Mutating a nanobody against the cold shock-like protein CspD

A tryptophan lies among phenylalanines on the strands of CspD from unclassified Porticoccaceae, with a lysine and acidic residues nearby. This patch is the site for a nanobody. Every structure and binding verdict here comes from computation, and none from experiment.

Target sequence: MADTGRVKWFSNDRGFGFIEPDNGERELFAHHQNIIMEGYKTLKCFQRVTYDVEQGENGRHAVNIIPHETPKPPKRSDTSTEKTSEPDI

Starting nanobody: QVQLVESGGGLVQAGASLRLSCAASGSISDDVMGTMGWYRQAPGKQRELVAAIYIGDDDTNYADSVKGRFTISRDRAKNMVYLQMNSLKPEDTAVYYCNFDRAVGYTSVESWGQGTQVTVSS

In silico complex, binder last:
């Protein structure tokens, strides 16, 4: 069964961040290459995710990271329009 | 190492406001990858993230339970982080901890304050 957690923080500029597991274990390194999503691969602070844990000599990493959908505003404060006519191409 | 000292906690009635402050000693470079933020721990519960602010771009995020009531802010020149807590509720009662979380290689290095008690009476 895949693990669940919340993003502690994620840097868009550097493409990495950390995930806090729901099970109380230490945070996991998260690299944008391991995020499964369409379009630009990024995570947002407090975003819920499902992932697998990979253990190595550099510590614990999150892989196969799947972000959950959460109700959140877009980058602009009062616009929440779905653009279904503009899928990722 | 960065040391963090919280202040501003206290005992207040429901509906009141408090402002928490966190003073960071030492230098924090603008190119550090990480966050400063506030966690809280109520009796018998696990410590939970309340609010975080990114070091580089000052983007903010909040726990759902405090959105619209709490505001995190930062004074870069003074190495201060603030948590404005409005419309306080008894369930906000907890020890509030300041946190500085930054990347070092493949790990996160955290600095924690000693905590400041916030008690909200009904």
């Amino acid at each position: 069964m895949a693990d669940t957690g919340r993003v502690k923080w994620f840097s868009n500029d550097r493409g990495f961040g950390f995930i806090e597991p729901d099970n109380g274990e230490r945070e996991l390194f998260a690299h944008h290459q391991n995020i499964i999503m369409e379009g630009y691969k990024t995570l947002k602070c407090f975003q819920r995710v499902t992932y697998d844990v990979e253990q190595g000599e550099n510590g614990r990493h999150a892989v196969n990271i799947i972000p959950h959908e959460t109700p959140k505003p877009p980058k602009r404060s009062d616009t929440s329009t779905e653009k279904t006519s503009e899928p990722d191409i | 190492q960065v040391q963090l000292v919280e202040s501003g906690g206290g005992l207040v009635q429901a509906g009141a406001s408090l402002r928490l402050s966190c003073a960071a000693s030492g230098s924090i470079s603008d190119d550090v990858m990480g966050t400063m933020g506030w966690y809280r721990q109520a009796p018998g519960k696990q410590r939970e993230l309340v609010a975080a602010i990114y070091i580089g771009d000052d983007d903010t995020n909040y726990a759902d339970s405090v959105k619209g009531r709490f505001t995190i802010s930062r004074d870069r020149a003074k190495n201060m982080v603030y948590l404005q807590m409005n419309s306080l509720k008894p369930e906000d009662t907890a020890v509030y901890y300041c946190n500085f979380d930054r990347a070092v290689g493949y790990t996160s290095v955290e600095s924690w304050g000693q905590g400041t008690q916030v008690t909200v009476s009904s």

Numbering runs sequentially along each chain, without an antibody scheme. Mutations are always in the nanobody, and each candidate is built from and compared with the best design so far.

What does Asp101Val + Ala103Leu do? In CDR3, Asp101 forms a salt bridge with target Lys8 and touches Trp9, while Ala103 rests against Trp9, Phe16 and Phe18. The candidate ranks worse. It has no reliable modelled pose, so lost charge pairing and crowding at 103 are only possible explanations.

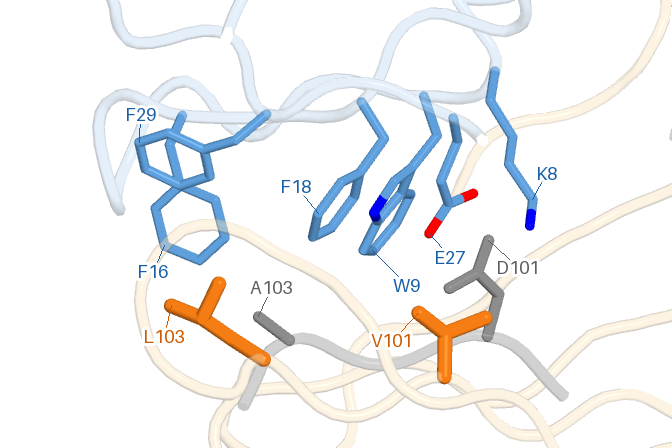
Asp101Val + Ala103Leu near Lys8, Trp9, Phe16 and Phe18, with old side chains gray, new ones orange and target residues blue. Dashes in these pictures mark polar contacts in a single prediction; the text counts only contacts that most of the models share.

How does Gly34Glu + Asp101Leu fare? Gly34 in CDR1 grazes target Trp9, and Asp101 pairs with Lys8. Predicted affinity is about the same, so the starting design stays. Glu34 finds no lasting contact, while Leu101 lies against Lys8 and Trp9, where nonpolar packing may make up for the salt bridge.

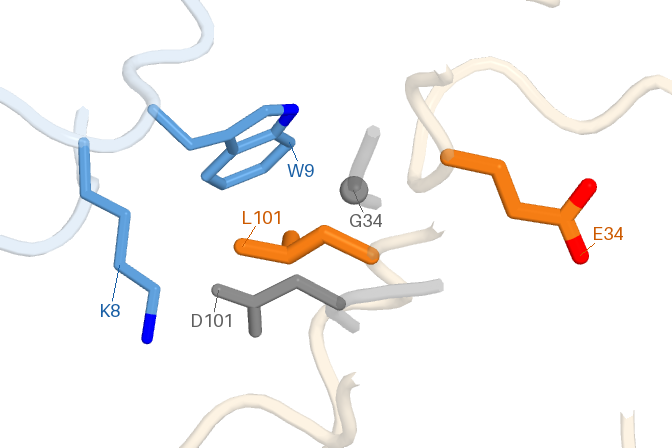
Gly34Glu + Asp101Leu beside target Lys8 and Trp9.

What about Ser108Phe? Ser108 in CDR3 touches target Phe18 and hydrogen-bonds to Glu27. The modelled interface deteriorates. No dependable pose emerges; perhaps, with these neighbours, the ring cannot settle well enough to repay the lost bond.

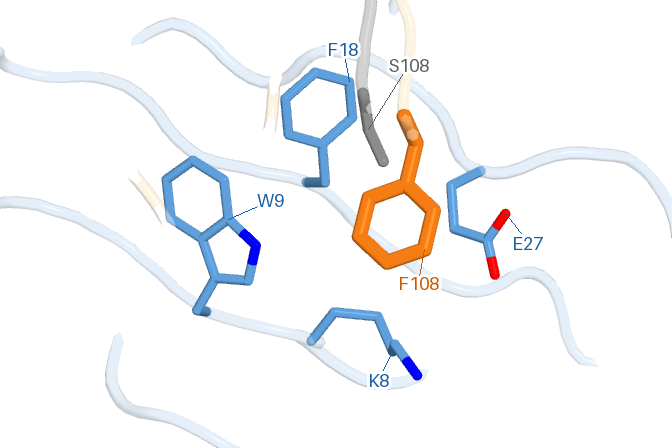
Ser108Phe near target Lys8, Trp9, Phe18 and Glu27.

And Ala103Leu + Ser108Gly? Both original residues touch target Phe18, with Ala103 also meeting Trp9 and Phe16, and Ser108 bonding to Glu27. This is a poorer predicted binder, with an uncertain pose. Leu103 has now appeared in two setbacks, though never alone.

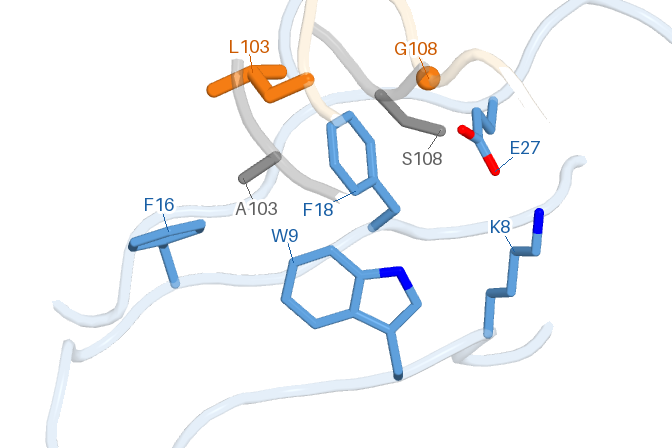
Ala103Leu + Ser108Gly among target Trp9, Phe16, Phe18 and Glu27.

What follows from Ala52Lys? Ala52 in CDR2 only brushes target Cys45. The candidate is predicted to bind worse. Its placement is unresolved, but a long, positive side chain may fit badly so near target Lys8.

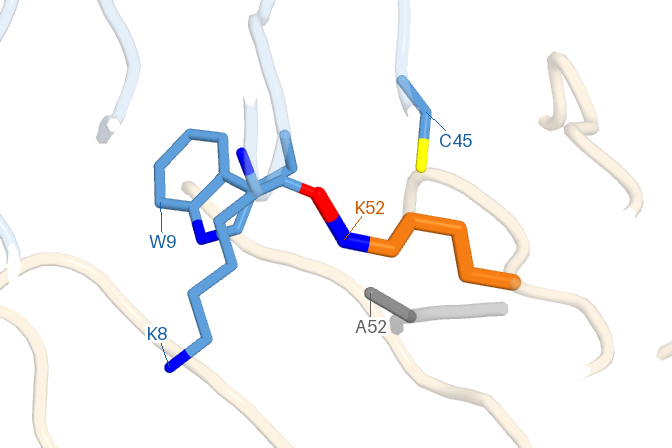
Ala52Lys near target Lys8, Trp9 and Cys45.

How about Asp101Glu + Arg102Pro? Asp101 holds the salt bridge to target Lys8, and Arg102 scarcely reaches Trp9. Predicted affinity is lower, and no trustworthy pose results. The acid's extra length or proline's constraint on the loop could be responsible.

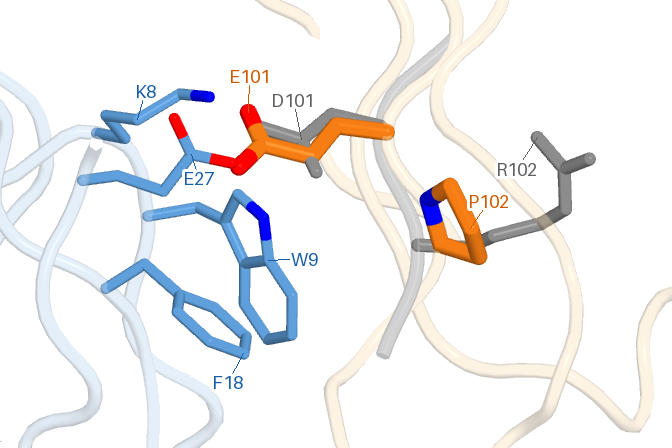
Asp101Glu + Arg102Pro laid onto the earlier design's pose, near target Lys8 and Trp9.

What happens with Thr35Met + Asp101Ser? Thr35 in CDR1 and Asp101 both touch target Trp9, and Asp101 pairs with Lys8. The modelled interface improves, making this the best design so far. Met35 covers Lys8 and Trp9, while Ser101 touches Lys8 and hydrogen-bonds to Glu27. Framework Tyr39 gains a bond to target Glu20, and Tyr54 trades its bond to the Phe10 backbone for one to Ser11. A longer nonpolar chain and less negative charge near Glu27 may both help.

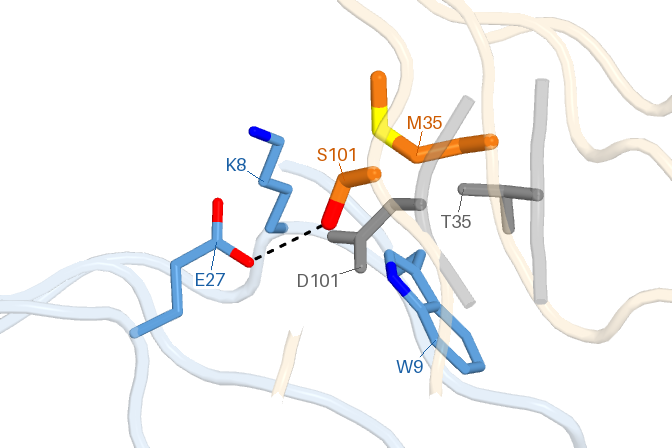
Thr35Met + Asp101Ser beside target Lys8, Trp9 and Glu27.

Where does Tyr106Glu + Ser108Tyr lead? Tyr106 in CDR3 leans on target Phe29 and Asn58, and Ser108 meets Phe18 and bonds to Glu27. The pair ranks worse. Glu106 keeps those neighbours and bonds to His61, and Tyr108 touches Trp9, Phe18 and Glu27. However, Met35 loses Lys8 and Tyr39 loses Glu20, suggesting that the new contacts come at a cost elsewhere.

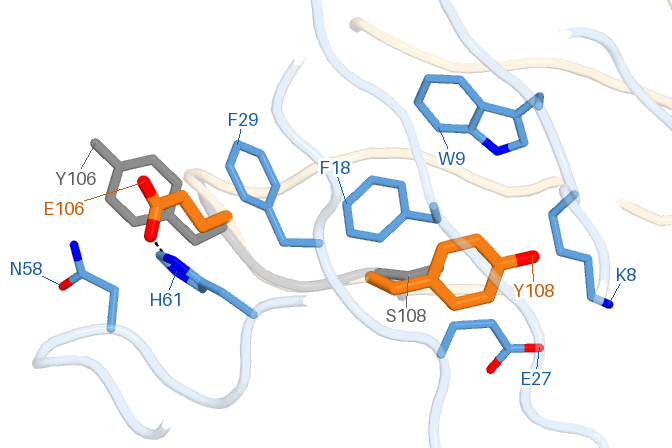
Tyr106Glu + Ser108Tyr near target Phe18, Glu27, Phe29, Asn58 and His61.

What comes of Gly34Arg + Ser101Glu? Gly34 skims target Trp9, while Ser101 touches Lys8 and bonds to Glu27. Predicted affinity is far lower. With no credible pose to inspect, repulsion between Glu101 and Glu27 is one guess and arginine's bulk another.

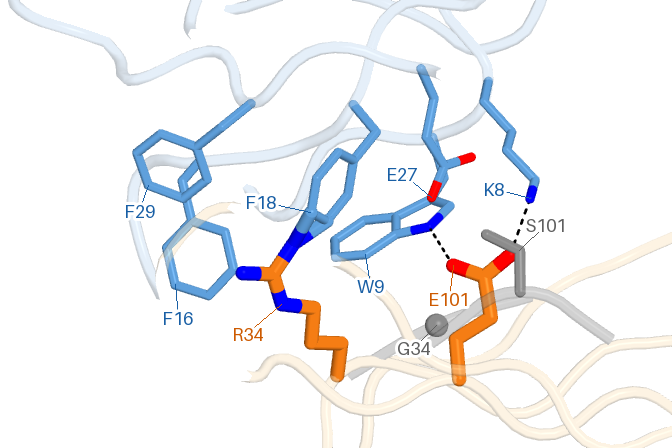
Gly34Arg + Ser101Glu near target Lys8, Trp9 and Glu27.

How does Met35Tyr + Glu110Asn compare? Met35 lies against target Lys8 and Trp9. Glu110 in CDR3 forms a salt bridge with Lys8 but sits against the like-charged Glu27. The result is a poorer predicted binder. Tyr35 keeps both neighbours and Asn110 hydrogen-bonds to Lys8, yet Met33 loses Trp9, and Tyr39 loses its Lys8 bond and Glu20 packing. The rigid ring may displace nearby residues.

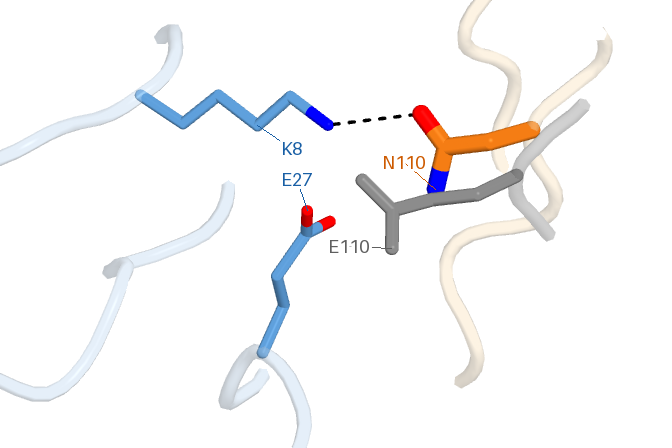
Glu110Asn beside target Lys8 and Glu27.

What does Ser101Leu bring? Ser101 touches target Lys8 and offers its hydroxyl to Glu27. The modelled interface deteriorates sharply, leaving no reliable pose. Leucine was tolerated here in a candidate that still had Thr35, so the larger Met35 may now occupy the room it needs.

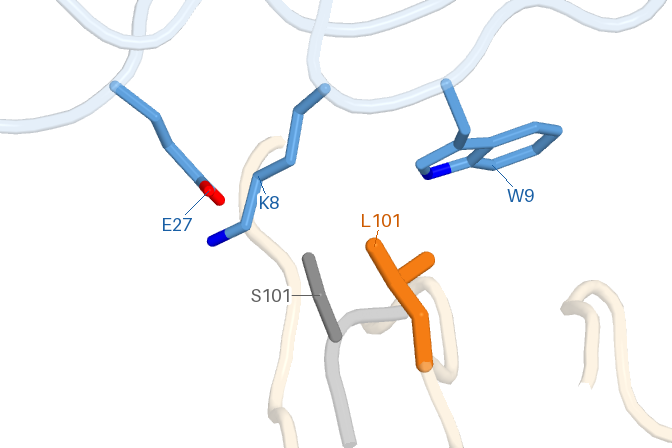
Ser101Leu near target Lys8, Trp9 and Glu27.

What of Glu110Asn alone? Glu110 sits between attraction to target Lys8 and repulsion from Glu27. Predicted affinity is higher, and the mutation is carried forward. Asn110 hydrogen-bonds to both, although Ser101 gives up its bond to Glu27. A neutral amide can donate and accept hydrogen bonds, which probably suits these opposite charges. This also points to Met35Tyr as the liability in the earlier pair.

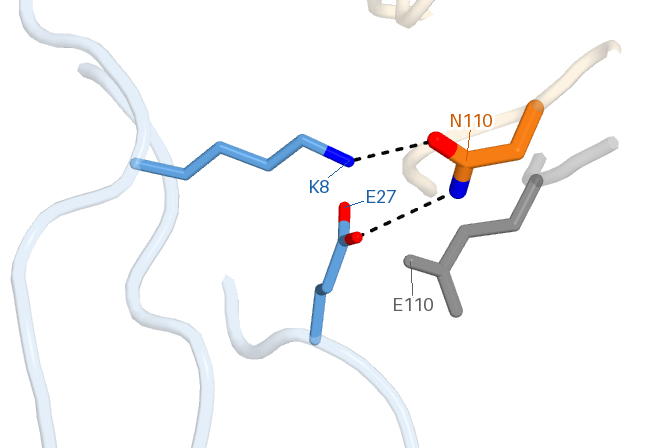
Glu110Asn with target Lys8 and Glu27.

Next, how does Asp31Lys + Tyr106Phe rank? Asp31 in CDR1 has no stable target contact, and Tyr106 rests on target Phe29 and Asn58. The ranking is essentially unchanged, and neither mutation is kept. Lys31 also stays clear, while Phe106 retains both contacts, suggesting that the hydroxyl is dispensable.

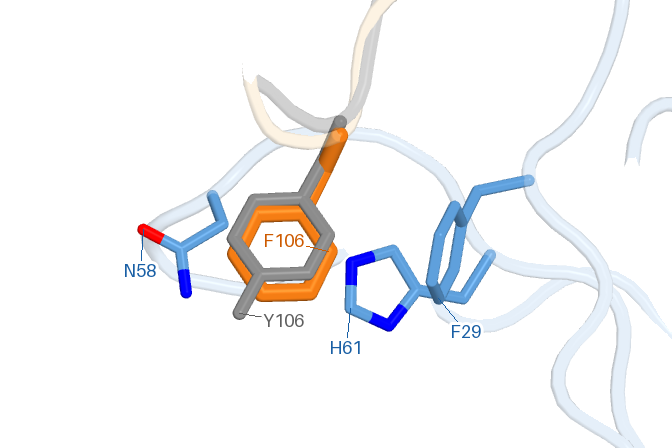
Tyr106Phe near target Phe29, Asn58 and His61.

What results from Asp57His + Asn110Leu? Asp57 in CDR2 makes no persistent contact, whereas Asn110 bonds to target Lys8 and Glu27. The candidate is predicted to bind far worse. His57 gains a bond to Asp13, but Leu110 merely touches Glu27, and Tyr54 loses Ser11. Placing a nonpolar group beside these charges is the likelier cost.

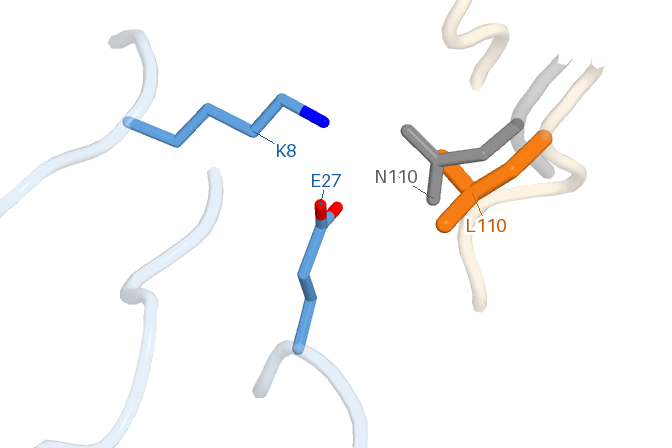
Asn110Leu beside target Lys8 and Glu27.

How does Met33Leu + Ser108Phe turn out? Met33 in CDR1 contacts target Trp9, Arg14 and Phe16, while Ser108 touches Phe18 and bonds to Glu27. This better predicted binder becomes the best design so far. Leu33 keeps the same partners, and Phe108 spreads across Lys8, Trp9, Phe18 and Glu27. The Gly34 backbone now bonds to Trp9, and Tyr54 leaves Ser11 for the Lys8 and Phe10 backbone, though nanobody Asn99 loses its Lys8 bond. Ser108Phe alone hurt the starting design, so the ring's fit seems to depend on Leu33, the earlier mutations, or both.

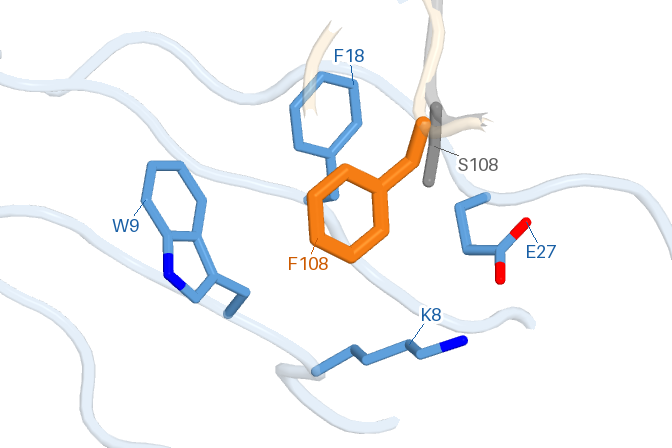
Ser108Phe among target Lys8, Trp9, Phe18 and Glu27.

What about Leu33Phe + Phe108Leu? Leu33 touches target Trp9, Arg14 and Phe16, and Phe108 covers Lys8, Trp9, Phe18 and Glu27. The exchange ranks far worse. Both positions keep their partners and Phe33 adds Ser11, but the bonds from Gly34 to Trp9 and from Tyr54 to the Lys8 backbone disappear. The altered shapes may shift how the nanobody sits.

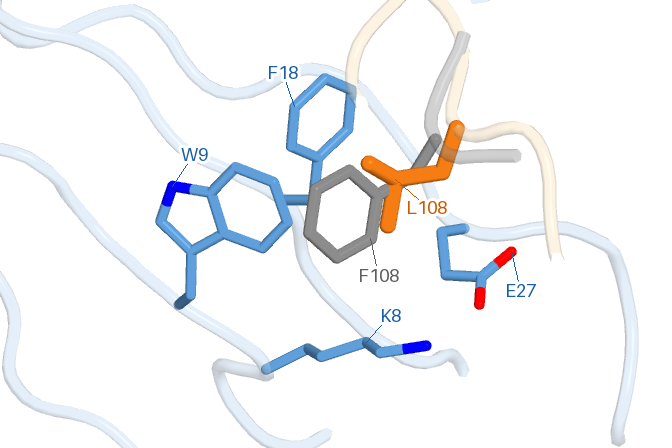
Phe108Leu near target Lys8, Trp9, Phe18 and Glu27.

What is the effect of Tyr54Met + Tyr106Val? Tyr54 in CDR2 bonds to the backbone of target Lys8 and Phe10 and touches Trp9 and Cys45; Tyr106 meets Phe29 and Asn58. Predicted affinity is much lower. Met54 retains only Trp9 and Val106 only Asn58, so lost backbone bonds and lost aromatic packing may both contribute.

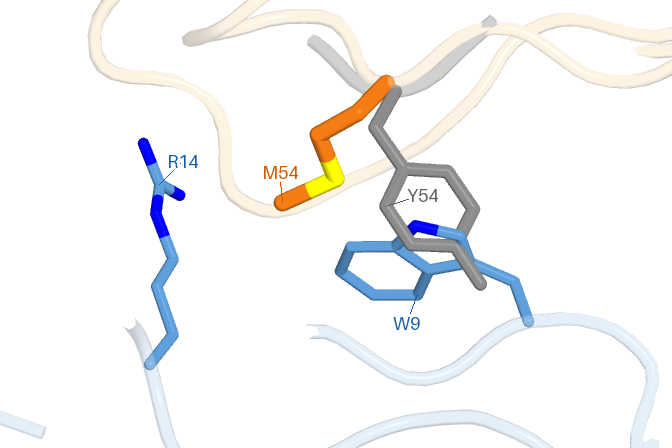
Tyr54Met near target Trp9 and Arg14, with the old binder laid onto the new pose.

And Tyr106Leu by itself? Tyr106 lies against target Phe29 and Asn58. It makes a much poorer predicted binder. Leu106 reaches only Asn58, while Leu33 and Gly34 lose their hold on Trp9 and Tyr54 loses its Lys8 backbone bond. Since phenylalanine was tolerated, a ring against Phe29 appears to steady the wider interface.

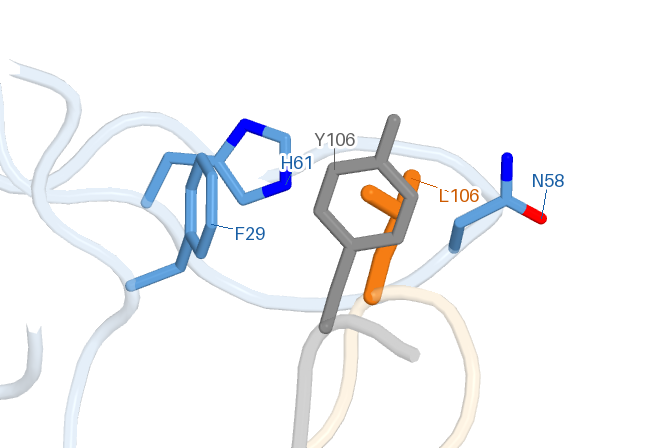
Tyr106Leu near target Phe29, Asn58 and His61.

How does Tyr106Glu + Asn110Asp do? Tyr106 contacts target Phe29 and Asn58, and Asn110 links Lys8 and Glu27. The modelled interface deteriorates greatly. No convincing pose remains, plausibly because the ring is gone and negative charge returns beside Glu27.

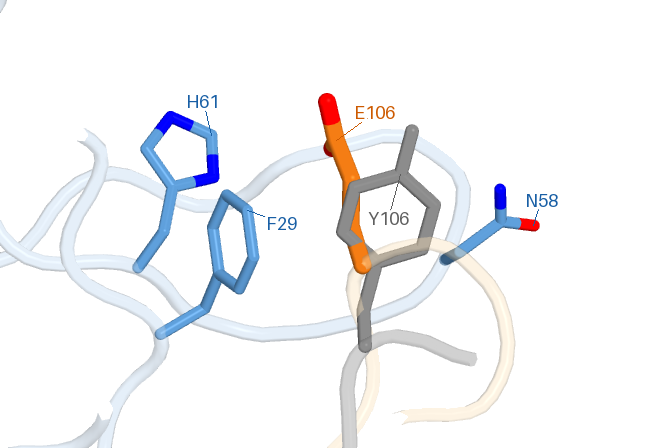
Tyr106Glu beside target Phe29, Asn58 and His61.

The best design overall carries Met33Leu + Thr35Met + Asp101Ser + Ser108Phe + Glu110Asn. It ranks far better than the start, and its interface is predicted with confidence.

Final nanobody: QVQLVESGGGLVQAGASLRLSCAASGSISDDVLGMMGWYRQAPGKQRELVAAIYIGDDDTNYADSVKGRFTISRDRAKNMVYLQMNSLKPEDTAVYYCNFSRAVGYTFVNSWGQGTQVTVSS

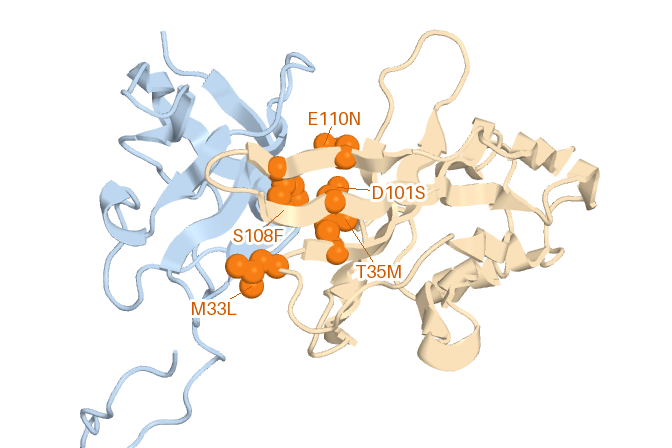
The whole final complex, with the target pale blue, the nanobody pale orange and side chains that differ from the start as orange spheres.

What does this target want from a binder? The predictions favor nonpolar cover around its Trp9, supplied together by Leu33, Met35 and Phe108, with Ala103 against Phe18. They favor an aromatic ring at 106 against target Phe29, and neutral polar residues, Ser101 and Asn110, by the Lys8 and Glu27 pair. The best design also keeps Tyr54 bonded to the target backbone, the Gly34 backbone bonded to Trp9, framework Tyr39 at Lys8 and Glu20, and Leu49 against Phe46.

The predictions argue against an acid or leucine at 110, a nonaromatic residue at 106, lysine at 52, and a large side chain at 101 once Met35 is present. Tyrosine at 35 also looks unfavorable, as does leucine at 103 on less direct evidence. Bulky side chains are best judged with their neighbours, since Phe108 appears in both a weaker and a stronger predicted binder.